Student: The target is a DUF721 domain-containing protein: MRQFPAAGVNRLNEMVKAVRRRQGWGDISAVVDPPLRPEHPPVLRLEKSGTTLCVPIDVRAVEQAMRTGQESPLLVEIKQGFLRILKAAERREKVFRPAGPPRKGRSF

The starting antibody Fv, numbered sequentially along each chain, is: VH: QVQLVQSGAEVKKPGASVKVSCKASGYTFTGYLINWMRQAPGQGLEWMGWIIFKYEYAKYADKFQGRVTFTLDTSISTAYMELSRLRSDDTAVYYCARETLAHDYFDYWGQGTLVTVSS VL: DVVMTQSPLSLPVTLGQPASISCRSSQSLYEPFFGNNLHWYLQKPGQSPQLLIYKASNRFSGVPDRFSGSGSGTDFTLKISRVEAEDVGVYYCMQNVQMPRTFGQGTKLEIK

Predicted structure:
């Protein structure tokens, strides 16, 4: 299995930073880590309010974006990662703080 | 295929609130966002914020923070925008528009809802 | 906020002649992988806006090939090779590189 190059990790991090900026998710830390072993996918590491989530990025989506310029599958994966950390952080708040009045339409 | 149908025109007095609905129909491939814009008479477009359909996560432009609330009723595929403490310069046509997770532009727009705020 | 400046604001054009609309941003709209995050919309009289061009140069589905977009970074252009009566309306550029999403002031295209 081909090693994932360091230049590809840098490009992924640029894309992640762009999504973070576009959606106003400045309160979420998001970094792509290179794979620990060559056969493993790169990992999007997300953190919000003490909650951490690691999401492997499908190498085929990365290769498709690089080879053909079709970035949509990769964009969906990145955005879904952000949505997952938002949901995970909300669940953690419910576990560590008793439920208050219902909250609606809040910015995350 | 995809349609966004908004509620009808409203006339409000200053200090009141208005709630505009945006019903989506068609099929959904992935999650999507509903963006809200407004357009004052004879003026340009102004982005108000977005809500992610199905997850009820919203972001608001700073100008509207504290006065606008986006909500959903997923059982009828409808998004809502509520604007409170209305003043005369809130008179505008309000639009909803769709954005999917796969892109960052608005591919389908609702027909618009005129909200008139007058004493 | 990213400021979007369109010129001209009023564009009278003779039928069948070309038209050109400029949009300039206060900061670069280019991002790796995404390209240029500039989109063009047309609002025909009495209608809601409709997408024409996305990512500076890509025509949306169903948009006639007389419409083309070009430019990069901070300077963008929408061109109509031969204006038809149905092209009347207000043209807006929009950026999506950061919140808040912002539009140009609009360019009103009219047949003279």
């Amino acid at each position: 299995m081909r090693q994932f190059p360091a230049a590809g990790v840098n490009r992924l991090n640029e894309m992640v930073k762009a999504v973070r900026r576009r959606q106003g998710w400045g309160d979420i830390s998001a970094v792509v880590d290179p794979p620990l072993r060559p056969e493993h996918p790169p990992v999007l590491r997300l953190e919000k309010s003490g909650t951490t989530l690691c999401v492997p990025i499908d190498v085929r989506a990365v290769e498709q974006a690089m080879r053909t310029g079709q970035e949509s599958p990769l964009l969906v994966e990145i955005k879904q990662g952000f949505l997952r950390i938002l949901k995970a952080a909300e669940r953690r708040e419910k576990v560590f703080r008793p439920a208050g009045p219902p909250r609606k339409g809040r910015s995350f | 295929q995809v349609q966004l149908v908004q509620s009808g025109a409203e006339v409000k007095k200053p200090g009141a609130s208005v709630k505009v609905s945006c019903k989506a129909s068609g099929y959904t491939f992935t999650g999507y966002l509903i963006n809200w814009m407004r357009q004052a008479p004879g003026q340009g477009l102004e982005w108000m914020g977005w809500i992610i359909f199905k997850y009820e996560y919203a972001k608001y432009a700073d100008k509207f923070q504290g006065r606008v609330t986006f909500t959903l009723d997923t059982s009828i595929s409808t998004a809502y925008m509520e604007l409170s403490r209305l003043r005369s310069d809130d008179t505008a046509v309000y639009y909803c528009a769709r954005e999917t997770l796969a892109h960052d532009y608005f591919d389908y727009w609702g027909q618009g809802t005129l909200v008139t705020v007058s004493s | 906020d990213v400021v979007m400046t369109q010129s001209p604001l009023s564009l009278p054009v003779t039928l069948g002649q070309p038209a050109s609309i400029s949009c300039r941003s206060s900061q670069s709209l280019y991002e790796p992988f995404f390209g240029n995050n500039l989109h063009w919309y047309l609002q025909k009289p009495g209608q809601s806006p409709q997408l024409l061009i996305y990512k500076a140069s890509n025509r949306f589905s169903g948009v006639p090939d007389r419409f083309s977009g070009s430019g990069s970074g901070t300077d963008f252009t929408l061109k109509i090779s031969r204006v038809e009566a149905e092209d009347v309306g207000v043209y807006y550029c929009m950026q999506n590189v950061q919140m808040p999403r912002t539009f140009g002031q609009g360019t009103k295209l009219e047949i003279k």

All structures and binding effects here are computed predictions, not measurements.

What happens with heavy Y57I and light E31N?

Tutor: Heavy Y57 rests against target L86, K87 and F108, while light E31 touches target A18 and forms salt bridges with R21 and R22. The pair is predicted to be tolerated, with no gain, so the start remains the reference on which changes are made. The isoleucine meets target L83 and L86, and the asparagine loses both bridges, suggesting they are dispensable.

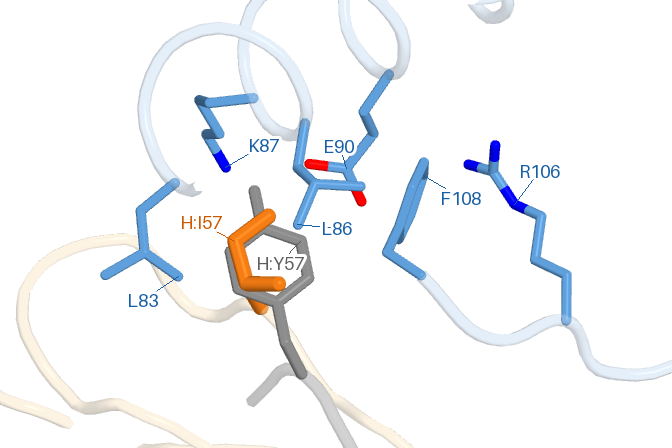
Heavy Y57I, old side chain gray and new orange, with target L83, L86 and K87 in blue. The close-ups each come from a single predicted structure, whose polar contacts are dashed; the text follows the consensus of the predictions, so the two can differ.

Student: And heavy A102E with light N37L?

Tutor: Heavy A102 hydrogen-bonds through its backbone to target S72, and light N37 bonds to target R22. Predicted binding holds steady, and the reference stays. The glutamate keeps the backbone bond and reaches target V76. The leucine lies against target R22, which loses its bridge to light E31.

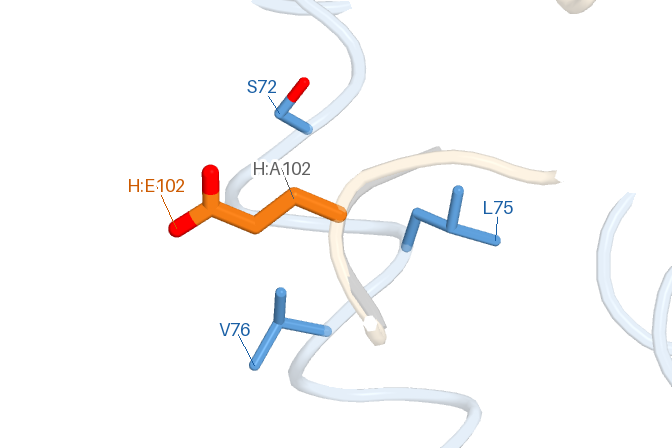
Heavy A102E beside target S72, L75 and V76.

Student: What about heavy I52L and D104Q?

Tutor: Heavy I52 touches target L83, and heavy D104 pairs with target R22 and K79. This round is predicted to be severely damaging, with no reliable bound structure. Removing an acid between two positive charges is a plausible cause, though either change could contribute.

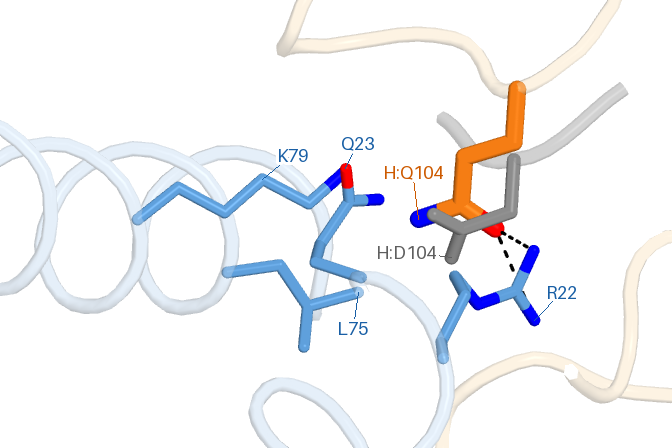
Heavy D104Q with target R22 and K79.

Student: How do heavy Y57F and A102K fare?

Tutor: The tyrosine contacts target L86, K87 and F108, and the alanine's backbone bonds to target S72. The changes are predicted to be tolerated but are not kept. Phenylalanine preserves those contacts, so the hydroxyl seems unnecessary. Lysine trades the backbone bond for contact with target V76.

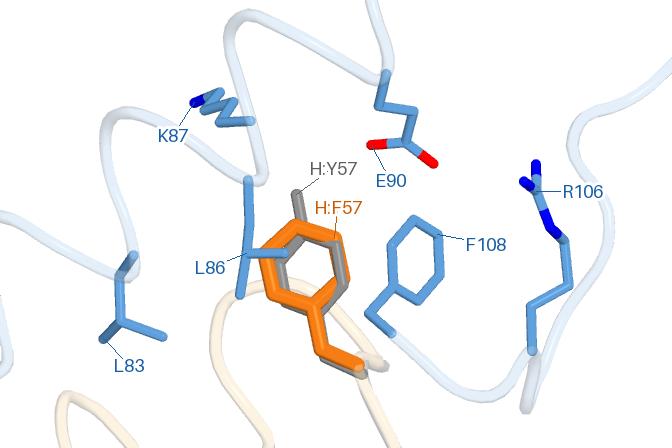
Heavy Y57F near target L86, K87 and F108.

Student: Heavy E99L with light Q98W?

Tutor: Heavy E99 only grazes target Q23 and K79, and light Q98 leans on target R21. The prediction is neutral, leaving the reference in place. Tryptophan still meets R21 and leucine just brushes K79, so both seem to fill much the same roles as before.

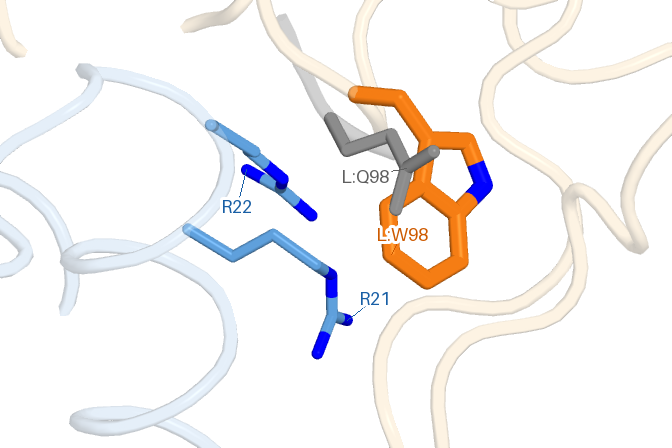
Light Q98W beside target R21 and R22.

Student: What of heavy H103W and light Q98D?

Tutor: Heavy H103 makes a backbone hydrogen bond to target K79, and light Q98 touches target R21. Together the changes are predicted to be damaging. Tryptophan spreads over target V19, Q23, W25, K79 and L83, while aspartate stays against R21. The contacts do not explain the decline.

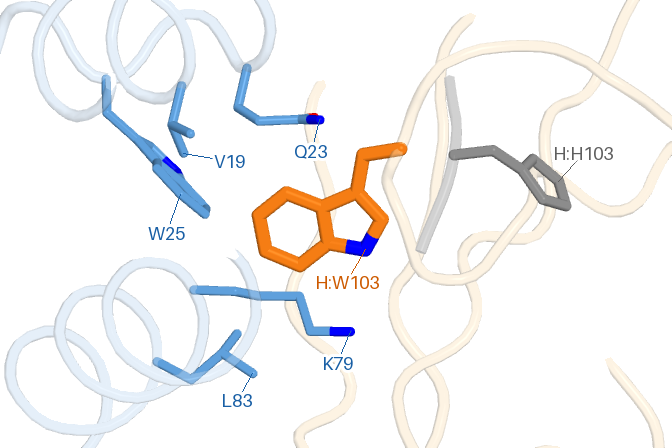
Heavy H103W among target V19, Q23, W25, K79 and L83, with the old binder overlaid on the new pose.

Student: And heavy Y57E with A102S?

Tutor: These again replace the ring against target L86, K87 and F108 and the alanine bonded to target S72. They are predicted to be tolerated, without displacing the reference. Glutamate retains only the L86 contact and serine keeps the backbone bond, suggesting the ring is optional.

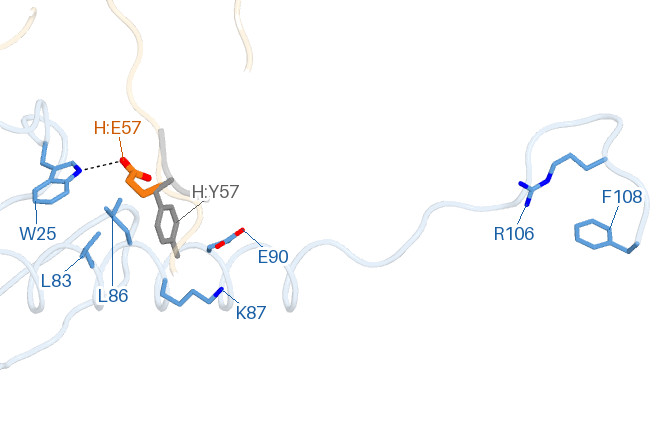
Heavy Y57E near target L86, K87 and F108.

Student: What do light N37L and M99L do?

Tutor: Light N37 hydrogen-bonds to target R22, and light M99 covers target Q23 and G24. This pair is predicted to be advantageous and enters the reference. Leucine 37 rests on R22, which again loses its bridge to light E31, and leucine 99 keeps methionine's partners. Since N37L appeared in a neutral round, a better fit by the less flexible leucine at 99 is plausible, but neither change is tested alone.

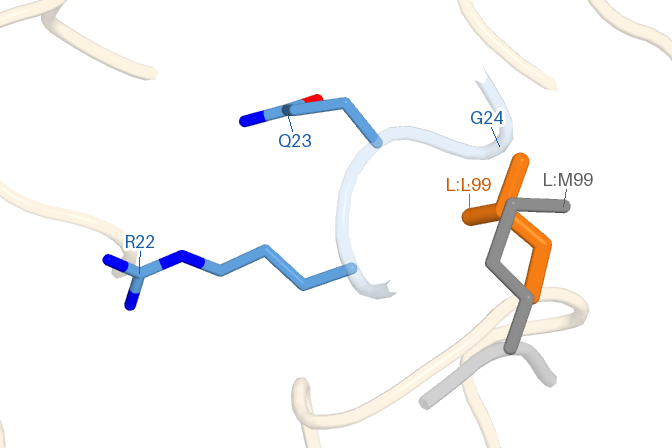
Light M99L with target R22, Q23 and G24.

Student: How about heavy Y57I and D104N?

Tutor: In the new reference, heavy Y57 touches target L86 and heavy D104 forms a salt bridge with target R22. The predicted effect is strongly damaging. Isoleucine contacts target L83 and L86. Asparagine touches R22 and bonds to target K79, but the bridge disappears, as do the backbone bonds from heavy A102 and H103. With Y57I tolerated earlier, the missing charge is the likelier cause.

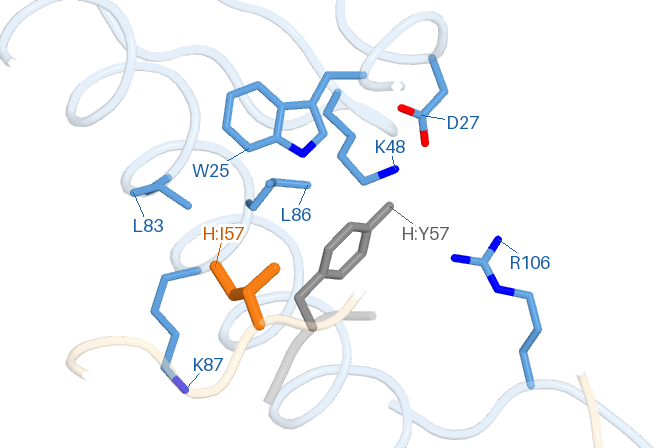
Heavy Y57I near target W25, L83, L86 and K87.

Student: Heavy I52L with H103N?

Tutor: Heavy I52 sits against target L83, and the backbone of heavy H103 bonds to target K79. Both changes together are predicted to be tolerated, and the reference stands. Both interactions survive, which further implicates D104Q in the earlier round with I52L.

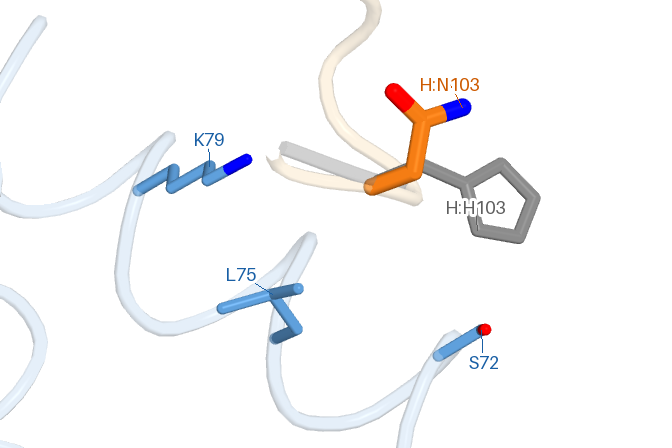
Heavy H103N beside target S72, L75 and K79.

Student: What follows from heavy L101T and light F34R?

Tutor: Heavy L101 lies across target V76, K79 and L83, and light F34 nestles among target M15, A18, V19, E71 and L75. The round is predicted to be highly damaging, and no dependable complex emerges. Shrinking one hydrophobic side chain and putting a charge into a largely nonpolar patch could each be responsible.

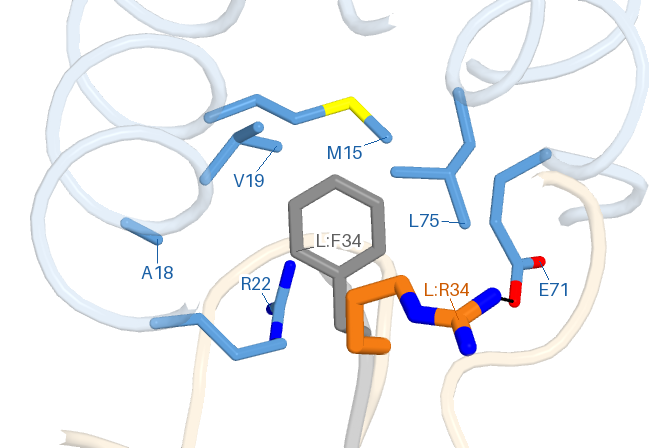
Light F34R with target M15, A18, V19 and L75.

Student: And heavy L101W with light E31D?

Tutor: Besides covering target V76, K79 and L83, heavy L101 bonds to K79 through its backbone. Light E31 touches target A18 and bridges to R21. This pair is predicted to be severely damaging. Tryptophan keeps leucine's contacts and aspartate keeps only the bridge, while heavy E99, A102 and H103 lose hydrogen bonds. Perhaps the bulky indole displaces the loop, although the shorter acid may contribute.

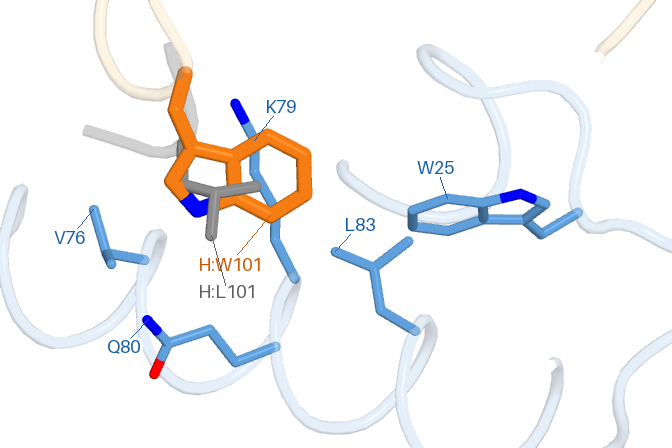
Heavy L101W among target V76, K79, Q80 and L83.

Student: What about heavy K59Y and D104Y?

Tutor: Heavy K59 bonds to the backbone of target G24, touches F108 and sits near the like-charged R106. Heavy D104 bridges to target R22. The prediction is again very damaging, with no trustworthy structure. That fits a need for the acid at heavy 104, though K59Y cannot be cleared.

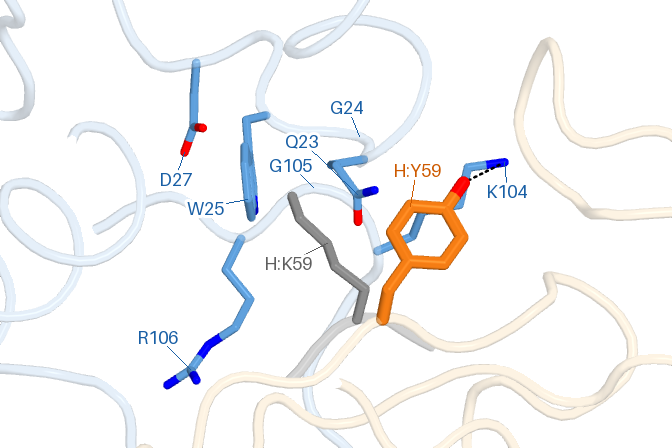
Heavy K59Y near target G24, W25 and R106.

Student: How do heavy W50L and Y55L compare with the reference?

Tutor: Heavy W50 contacts target Q23 and W25, and heavy Y55 contacts target L83 and K87. They come out level in predicted binding and are not kept. Leucine 50 only skims Q23, but leucine 55 adds target L86, and heavy I52 and Y57 now meet W25, possibly compensating.

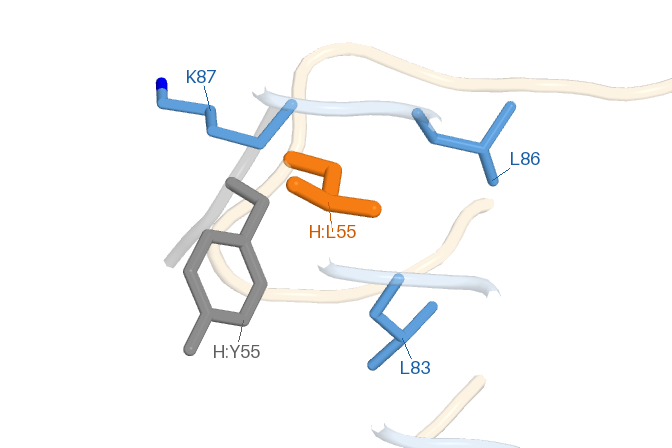
Heavy Y55L beside target L83, L86 and K87.

Student: Heavy Y57D with light F33M?

Tutor: Heavy Y57 touches target L86, and light F33 touches target R11 and M15. The changes are predicted to be tolerated, leaving the reference as it is. Aspartate keeps L86 and bonds to target W25, while methionine extends to target A65 and M66. Neither site appears to need a ring.

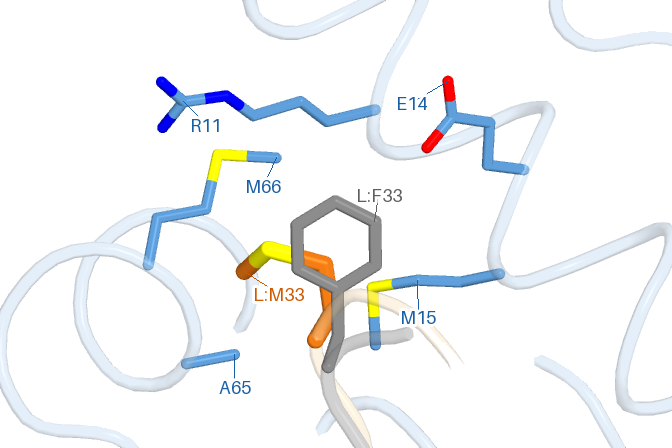
Light F33M with target R11, M15, A65 and M66.

Student: And heavy L33Y with light F33Y?

Tutor: Heavy L33 scarcely reaches target Q23, and light F33 rests on target R11 and M15. Predicted binding is about the same, so neither is adopted. The light tyrosine adds target E14. The heavy tyrosine bonds to Q23, but heavy E99 and light R101 lose their bonds to it, which may cancel any gain.

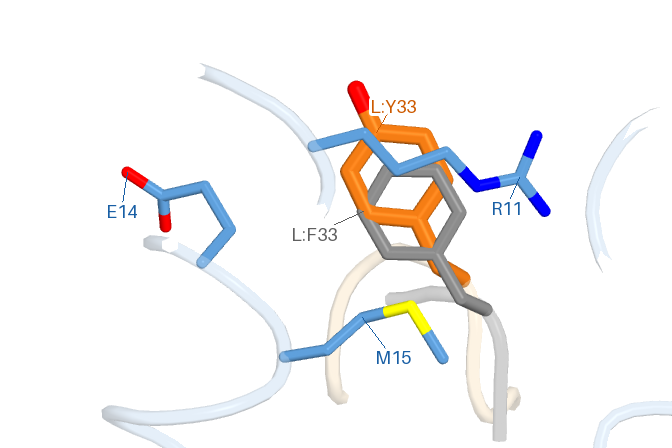
Light F33Y beside target R11, E14 and M15.

Student: What happens with heavy Y57I and L101F?

Tutor: Heavy Y57 contacts target L86, and heavy L101 spans target V76, K79 and L83. The pair is predicted to be advantageous and joins the reference. Isoleucine keeps L86, while phenylalanine retains leucine's interactions and adds target Q80. Heavy W50 gains a hydrogen bond to target Q23, and light R101 one to the backbone of target R22. Earlier rounds with Y57I brought no gain, so the likelier explanation is that phenylalanine fills this surface without tryptophan's bulk.

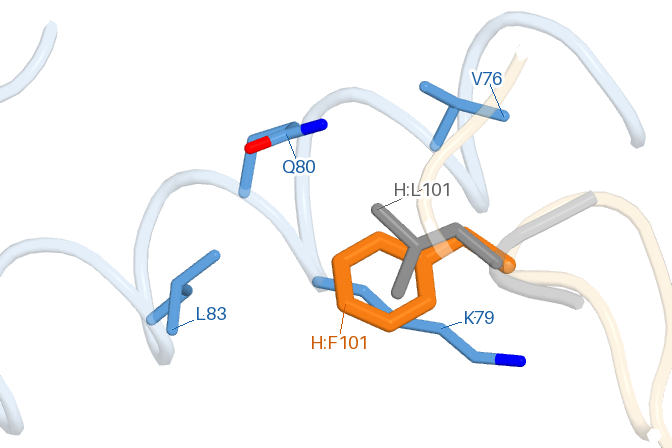
Heavy L101F among target V76, K79, Q80 and L83.

Student: Which design is best overall?

Tutor: The one carrying heavy Y57I and L101F with light N37L and M99L. Its interface is confidently modelled, and its predicted binding is far better than the start's: VH: QVQLVQSGAEVKKPGASVKVSCKASGYTFTGYLINWMRQAPGQGLEWMGWIIFKYEIAKYADKFQGRVTFTLDTSISTAYMELSRLRSDDTAVYYCARETFAHDYFDYWGQGTLVTVSS VL: DVVMTQSPLSLPVTLGQPASISCRSSQSLYEPFFGNLLHWYLQKPGQSPQLLIYKASNRFSGVPDRFSGSGSGTDFTLKISRVEAEDVGVYYCMQNVQLPRTFGQGTKLEIK

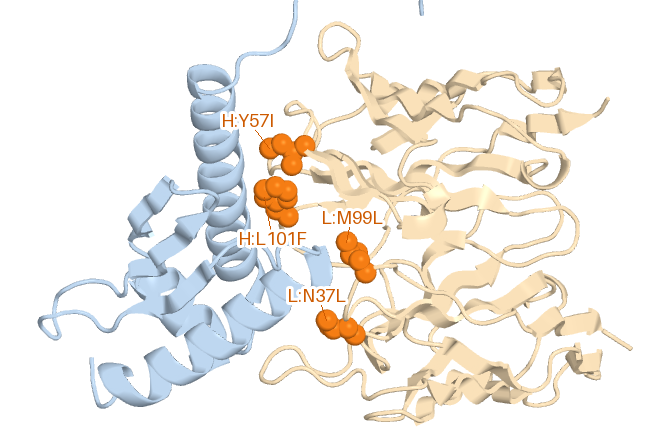
The final complex, target pale blue and binder pale orange, with side chains that differ from the start as orange spheres.

Student: So what does this target want from a binder?

Tutor: The predictions favor aspartate at heavy 104, facing target R22, with hydrophobic groups on the surrounding helices: phenylalanine at heavy 101 against target V76, K79, Q80 and L83, and probably light F34 against target M15, A18, V19 and L75. They also favor the leucine pair at light 37 and 99, and a heavy 101 to 103 backbone placed to bond with target S72 and K79. Heavy 57 and 102 and light 33 accept varied side chains.

Because changes come in pairs, individual blame is inferred, but the predictions argue against neutralizing heavy 104, threonine or tryptophan at heavy 101, arginine at light 34, and combining heavy H103W with light Q98D.